# A nanobody against a bacterial tail terminator

A tyrosine stands out on one strand of the bacterial tail terminator, in a site that combines hydrophobic strand residues with charged loops. This series ranks nanobody variants against that site. All structures and binding effects are computed, and none is measured.

Target: MLLNDIAAYLQANGVGTVGTDIFLGQLPATPDNVAALFEYAGEPPDLHSNVEYPGLQVLVRNKNYAAGRQKIEQIRNVLHGLTETIVNGRRYLLIRARQSPEALPRDENGRAIFVCNFRVIKEVD

Starting nanobody: QLQLVESGGGLVQAGGSMRLSCAASRNFDFYSVGWHRQAPGKQRELVAKIENDRTDYADSVKGRFTISRDNTKNTVYLQMNSLKVEDTAVYYCAAYIMGIETEYWGQGTQVTVSS

Here is the predicted structure of the unmutated complex.
């Protein structure tokens, strides 16, 4: 599964801890400082291929703007340019940031929010 | 804050074409953007959505409507062809990011299809 694989990879690379400050499929109200991974629209799979093209969206929320910026940039650096890598027993051919990370409007509690979207090419589950 | 403004609505004869525009006050490339419509006495319904490079359509408009995005103009379009009287509605542009509660909506543009 895309989100589990990416979360495990981020944890292995020192980004955070799954279930503590890295979450899958949700952006919880607490803690203040988190990364959240979402499945995002990707590209259609090829008819006779064992490869799929899912989309990955990463949100980072932090009460401190600079820390949040550092975190989303760290995540982009860990994921962008990943090629021919086995993650949780699945081969990832490419992960590429679609744009540079961007700040979004702060949430209702004034916390900074950042987004980065990725194109992913991976073996089917 | 993200502000959305729809334009391009009006009166058109059945079988005709019309293009709606949804202009954003800032870059909204990271947002999922949808066109919704609400006919009198009906609930608002999603008719087309664009998210990254993927487009999705309601069955009632497939093959007739096309959603597209021009990031250089911060604008999302809805090309409506082969219009039918039942396409008459107020059309709304909406933008959101999954996991963020706030959704941004335009004020709507009226599309009226006459027989």
């Amino acid at each position: 599964m895309l989100l589990n694989d990416i979360a495990a990879y981020l944890q292995a690379n020192g980004v955070g801890t799954v279930g503590t400050d890295i979450f899958l499929g949700q952006l919880p109200a607490t803690p203040d400082n988190v990364a959240a991974l979402f499945e995002y629209a990707g590209e259609p799979p090829d008819l006779h291929s064992n490869v799929e093209y899912p989309g990955l969206q990463v949100l980072v929320r932090n009460k401190n703007y600079a820390a949040g910026r550092q975190k989303i940039e760290q995540i982009r650096n860990v994921l962008h340019g990943l090629t021919e890598t086995i993650v949780n027993g699945r081969r990832y051919l490419l992960i590429r940031a679609r744009q540079s990370p961007e700040a979004l409007p702060r949430d209702e509690n004034g916390r900074a929010i950042f987004v980065c979207n990725f194109r992913v090419i991976k073996e089917v589950d | 804050q993200l502000q959305l403004v729809e334009s391009g609505g009006g009166l058109v004869q059945a079988g005709g074409s019309m293009r709606l525009s949804c202009a954003a006050s800032r870059n909204f490339d990271f947002y999922s953007v949808g066109w919704h419509r609400q006919a009198p006495g009906k609930q608002r319904e999603l008719v087309a959505k664009i998210e990254n490079d993927r487009t999705d359509y309601a069955d009632s408009v497939k093959g007739r409507f096309t959603i597209s995005r021009d990031n250089t103009k911060n604008t999302v379009y809805l090309q409506m062809n082969s219009l039918k009287v039942e396409d008459t509605a107020v059309y709304y542009c909406a933008a959101y990011i999954m996991g963020i509660e706030t959704e941004y909506w335009g004020q709507g543009t009226q599309v009226t299809v006459s027989s």

Numbering is sequential along each chain, not by an antibody scheme. Each round modifies the parent, the best design so far, and substitutions carry forward only where a new parent is named.

## Loops around target Tyr40 and Glu102

Round 1 tests p.Asn52Pro/p.Met98Arg. Binder Asn52 rests against target Tyr40 and hydrogen-bonds to Arg98 and the Ala41 backbone, while binder Met98 touches target Phe38. Upon substitution, the complex is predicted to form far less readily. No reliable pose emerges. Proline may distort CDR2, or arginine may suit the aromatic surface poorly.

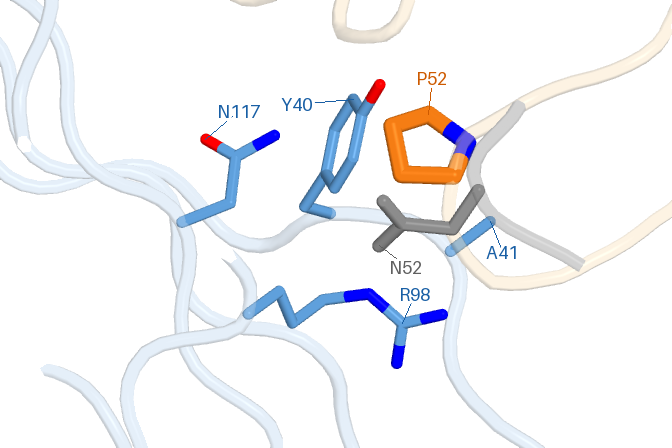
p.Asn52Pro overlaid on the parent's pose, with the old side chain gray, the new one orange, and target Tyr40, Ala41, Arg98 and Asn117 blue. In every panel, a dashed line is a polar contact in that particular model; some don't hold up in repeat predictions, and the text doesn't count them.

Round 2 tests p.Asp29Ala/p.Tyr31Val. In CDR1, Asp29 grazes target Tyr40 and Gln99, and Tyr31 lies against target Leu104. Carrying both, the nanobody is expected to bind far more weakly than the parent. Its placement is uncertain; lost aromatic packing is one possible cause.

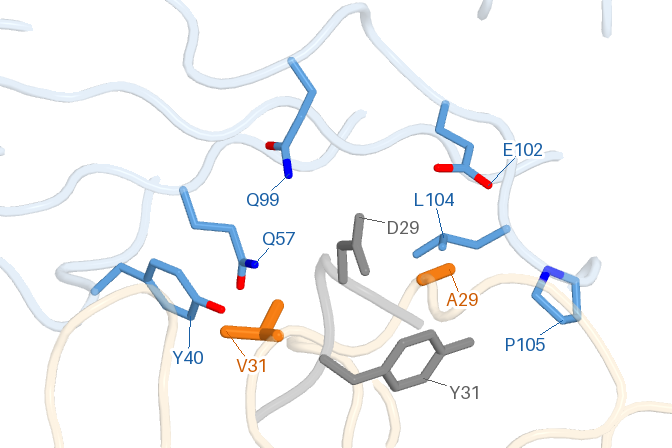
p.Asp29Ala/p.Tyr31Val overlaid on the parent's pose, near target Tyr40, Gln99 and Leu104.

Round 3, p.Asn52Gly, removes the side chain contacting target Tyr40, Ala41 and Arg98. The predicted effect on binding is neutral. Target Tyr40 gains a hydrogen bond to the binder backbone at Gly52 and loses one at Phe30. The asparagine's contacts appear dispensable.

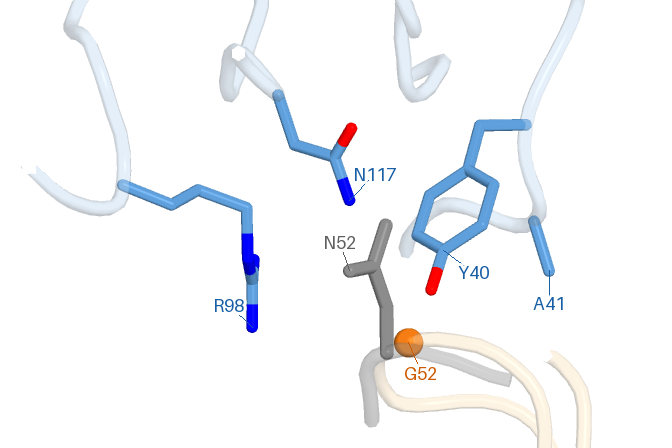
p.Asn52Gly beside target Tyr40, Ala41 and Arg98.

Round 4 tests p.Asn27Phe/p.Ile97Val. Binder Asn27 just reaches target Glu102, and binder Ile97 meets target Leu59 and Leu104. With this pair, modelled binding holds steady. Phe27 settles against the glutamate and Val97 keeps both leucines, though binder Phe30 loses its backbone bond to target Tyr40. The smaller branched side chain seems sufficient.

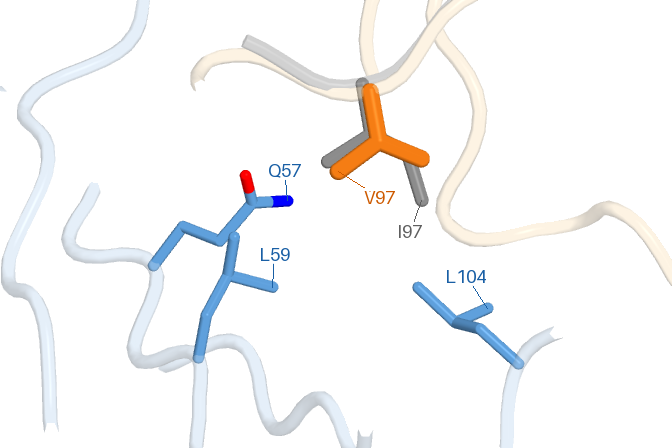
p.Ile97Val with target Gln57, Leu59 and Leu104.

Round 5, p.Asn52Val/p.Asp53Glu, changes the same CDR2 asparagine as round 3 and its neighbour, which salt-bridges target Arg98 near the like-charged Glu43. Compared with the parent, the variant shows essentially no change in predicted affinity. Val52 touches target Tyr40, and Glu53 retains both the bridge and the unfavourable neighbour, probably preserving the electrostatic balance.

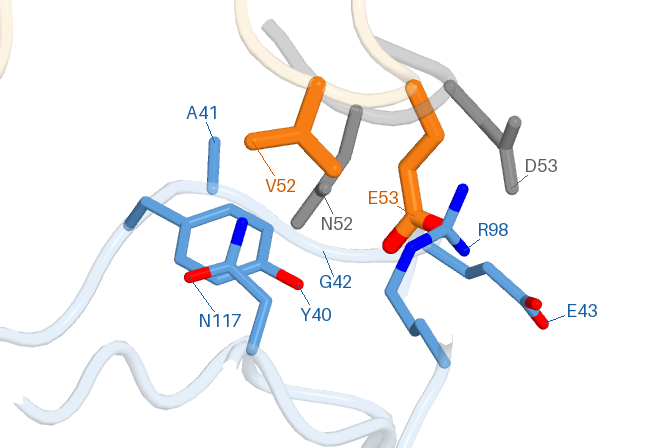
p.Asn52Val/p.Asp53Glu near target Tyr40, Glu43 and Arg98.

Round 6, p.Glu51Ile, replaces a glutamate that lies against target Tyr40 and Ala41 and hydrogen-bonds to the latter's backbone. Upon substitution, the complex is predicted to form more readily, making this the new parent. Ile51 contacts target Tyr40, and binder Asn52 now bonds to target Tyr40 and Asn117. Although binder Arg26 loses its salt bridge to target Glu102, a hydrocarbon plausibly suits the tyrosine ring better than a carboxylate does.

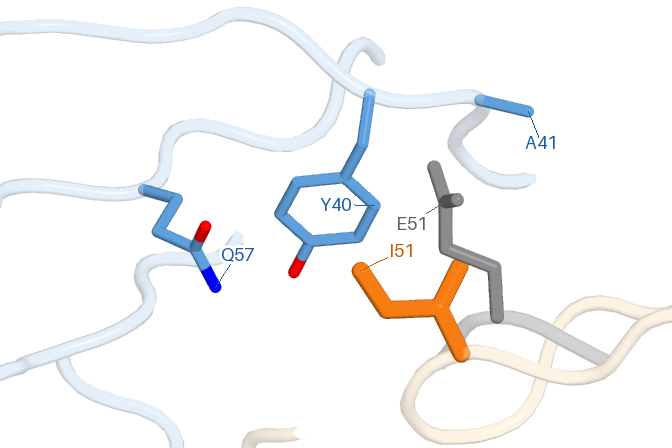
p.Glu51Ile beside target Tyr40, Ala41 and Gln57.

## The CDR3 turn and the rim

Round 7 tests p.Asp29Ser/p.Gly99Pro. Binder Asp29 brushes target Gln99, while binder Gly99 skims target Leu27 and Phe38. Carrying both, the nanobody is expected to be a far weaker binder than the parent. No dependable complex is modelled. The turn may need a backbone shape that proline cannot adopt.

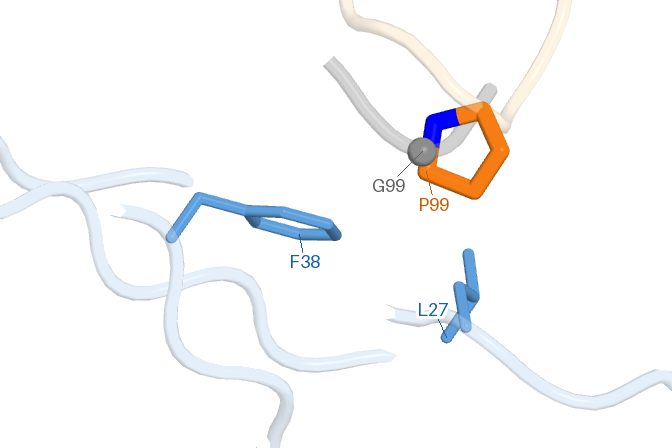
p.Gly99Pro near target Leu27 and Phe38.

Round 8, p.Arg54Gln/p.Gly99Ala, alters that lightly contacting glycine and binder Arg54, which lies along target Ala41 and Gly42. The computed effect on binding is a large reduction, with no trustworthy pose. Both glycine replacements fare badly, suggesting a constrained turn, but neither is tested alone.

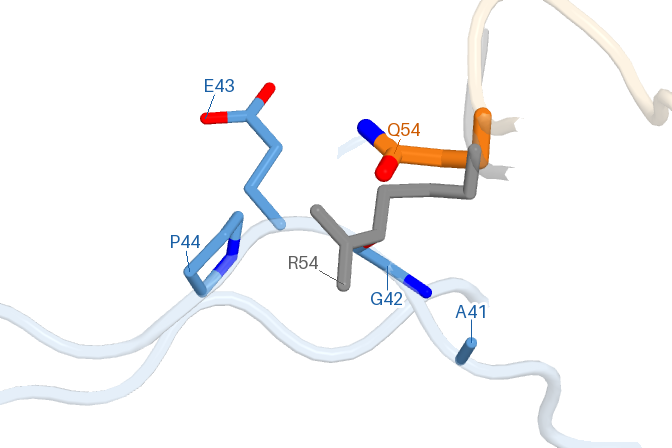
p.Arg54Gln beside target Ala41, Gly42, Glu43 and Pro44.

Round 9 tests p.Arg26Tyr/p.Tyr104Gly. Binder Arg26 bonds to the target Ala103 backbone and touches Pro105, which binder Tyr104 also grazes. With these substitutions, predicted binding weakens sharply. The contacts are unresolved; losing either the arginine's reach or the tyrosine's support for CDR3 could be responsible.

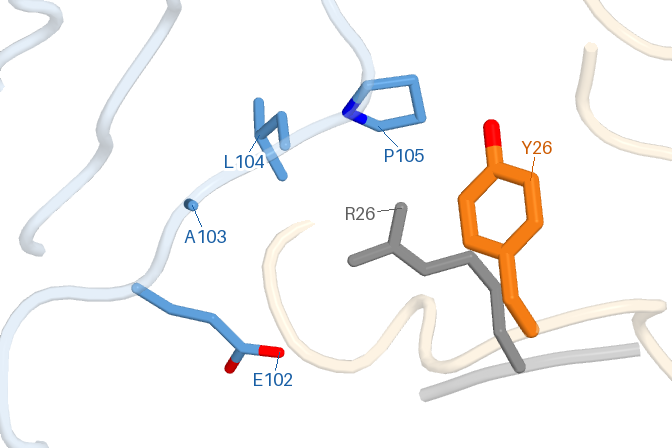
p.Arg26Tyr near target Glu102, Ala103 and Pro105.

## The strand face

Round 10 tests p.Phe30Leu/p.Tyr31Phe. Binder Phe30 sits among target Gln99, Glu102, Val115, Cys116 and Asn117, its backbone bonded to Gln57; binder Tyr31 touches target Leu104. Compared with the parent, the variant shows a large loss of predicted affinity. No convincing pose remains, so the altered shape at 30 and the missing hydroxyl at 31 are both candidates.

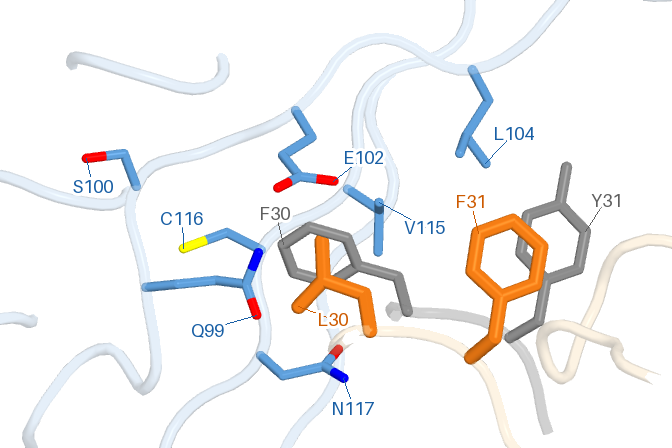
p.Phe30Leu/p.Tyr31Phe among target Gln99, Glu102, Leu104, Val115 and Asn117.

Round 11, p.Ile100Leu, shifts the branch of a side chain touching target Leu59 and Ile113. Upon substitution, the modelled complex forms about as readily. Leu100 keeps only the leucine contact, while binder Asn27 gains a hydrogen bond to target Glu102. An aliphatic residue of equal size appears tolerated.

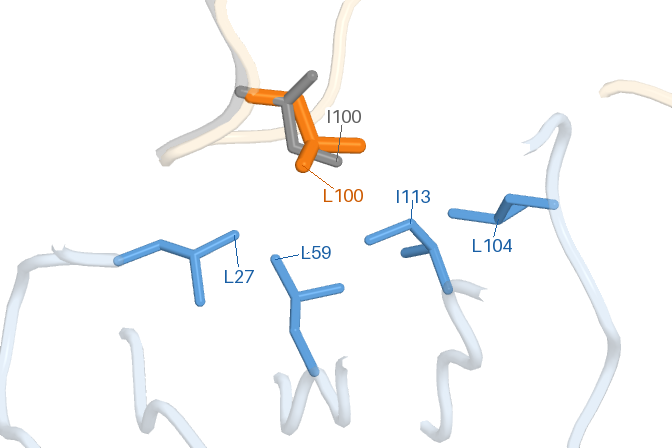
p.Ile100Leu with target Leu27, Leu59, Leu104 and Ile113.

Round 12 tests p.Phe30Tyr/p.Met98Arg. Binder Phe30 occupies its niche by target Val115, and in this parent Met98 spans target Phe38, Tyr40 and Gln57. Carrying both, the nanobody is predicted to be a weaker binder. Tyr30 keeps the ring's contacts and adds a bond to the target Ser100 backbone. The new arginine bonds to the target Glu39 backbone but gives up Tyr40 and Gln57, which may outweigh the added bonds.

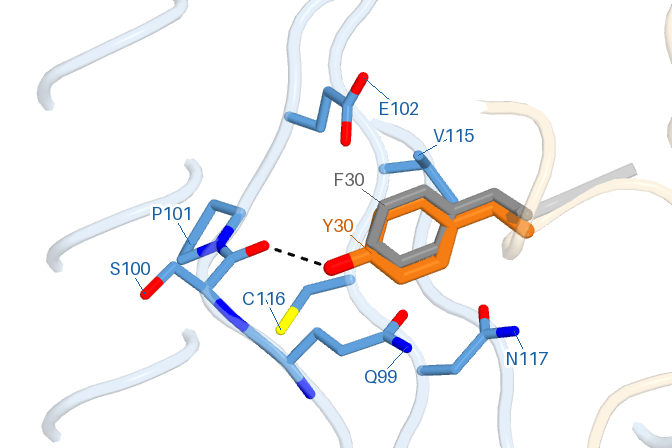
p.Phe30Tyr beside target Gln99, Ser100, Val115 and Asn117.

Round 13, p.Ile100Phe, puts a ring where isoleucine meets target Leu59 and Ile113. Judged against the parent, the predicted effect on binding is a large reduction. The nanobody cannot be placed reliably. Since leucine is tolerated, phenylalanine is probably too bulky.

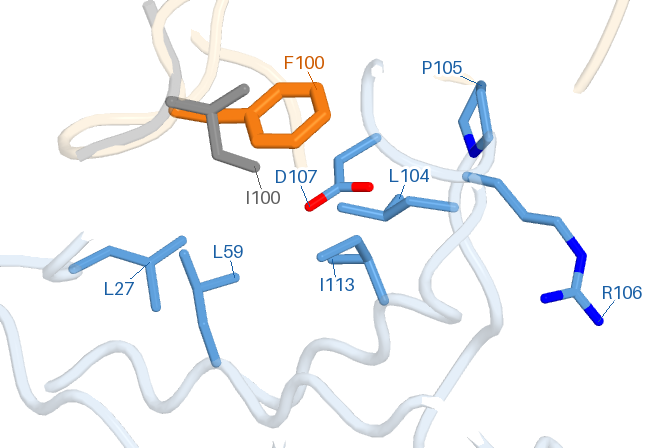
p.Ile100Phe among target Leu27, Leu59, Leu104 and Ile113.

Round 14, p.Met98His, replaces the methionine lying across target Phe38, Tyr40 and Gln57. With histidine, computed binding weakens. Only the Phe38 packing survives, as with arginine, suggesting that a flexible nonpolar chain follows this surface better than a polar one.

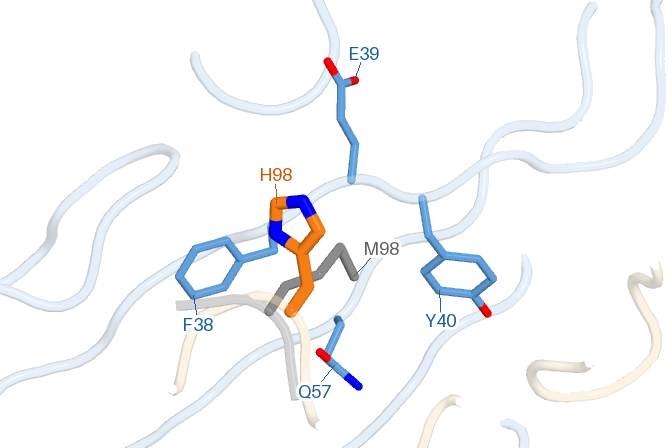
p.Met98His with target Phe38, Tyr40 and Gln57.

## Around target Arg98 and Gln99

Round 15 tests p.Asn52Gly/p.Arg54Gly. Binder Asn52 bonds to target Tyr40 and Asn117 and touches Arg98; binder Arg54 rests on target Ala41 and Gly42. Compared with the parent, the variant shows a gain in predicted affinity and becomes the new parent. The glycines make little contact, but binder Asp29 and Arg26 gain salt bridges to target Arg98 and Glu102, respectively, and binder Asn27 bonds to target Gln99. Trimming CDR2 may let CDR1 seat better. Gly52 alone is neutral in an earlier parent, so the individual contributions remain unclear.

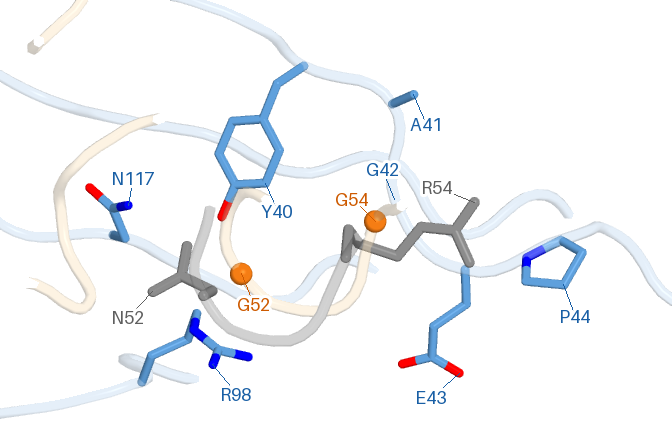
p.Asn52Gly/p.Arg54Gly near target Tyr40, Ala41, Gly42 and Arg98.

Round 16, p.Phe30Asn/p.Ile100Val, replaces the ring beside target Gln99, Val115 and Asn117 and shortens the side chain on target Leu59 and Ile113. Upon substitution, the complex is predicted to form more readily, giving a new parent. Asn30 hydrogen-bonds to the backbones of target Ser100 and Asn117, and through its own backbone to Gln99 and Asn117. Val100 keeps target Ile113, while both it and binder Ile97 release target Leu59. The polar network plausibly repays the lost packing, though neither substitution is isolated.

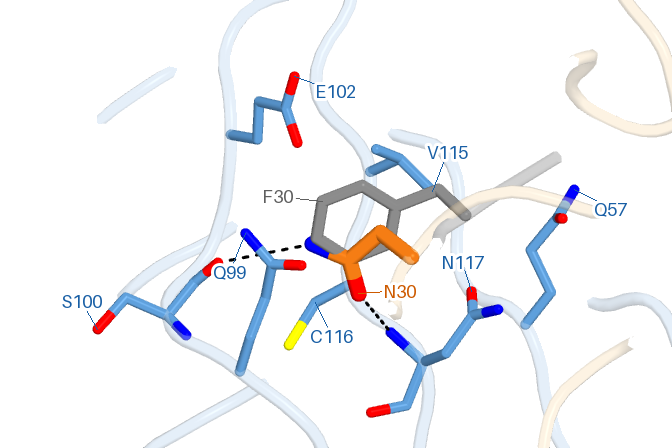
p.Phe30Asn among target Gln99, Ser100, Val115 and Asn117.

## The whole interface

The best design carries p.Phe30Asn/p.Glu51Ile/p.Asn52Gly/p.Arg54Gly/p.Ile100Val. It is predicted to bind far better than the start, with a confidently modelled interface.

Final nanobody: QLQLVESGGGLVQAGGSMRLSCAASRNFDNYSVGWHRQAPGKQRELVAKIIGDGTDYADSVKGRFTISRDNTKNTVYLQMNSLKVEDTAVYYCAAYIMGVETEYWGQGTQVTVSS

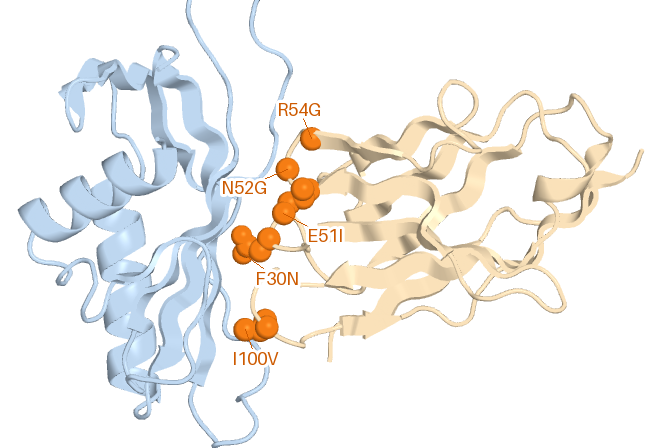
The final complex, with the target pale blue, the binder pale orange and side chains differing from the start as orange spheres.

The predictions favor nonpolar binder side chains across the strand face: Ile51 on target Tyr40, Met98 across target Phe38, Tyr40 and Gln57, and modest aliphatics at 97 and 100 against target Leu104, Val115 and Ile113.

Beside that patch, they favor polar partners. Binder Asn30, tested together with Val100, bonds to the target backbone. Binder Arg26 and Tyr31 engage target Glu102, and acids at 29 and 53 pair with target Arg98, the latter also reaching target Arg119. Binder positions 52 and 54 do well together as glycines.

The predictions disfavor phenylalanine at binder position 100 and histidine, and probably arginine, at 98. On the less certain evidence of paired substitutions, they also favor avoiding proline at 52 and leucine at 30, and keeping binder Arg26, Asp29, Tyr31, Gly99 and Tyr104.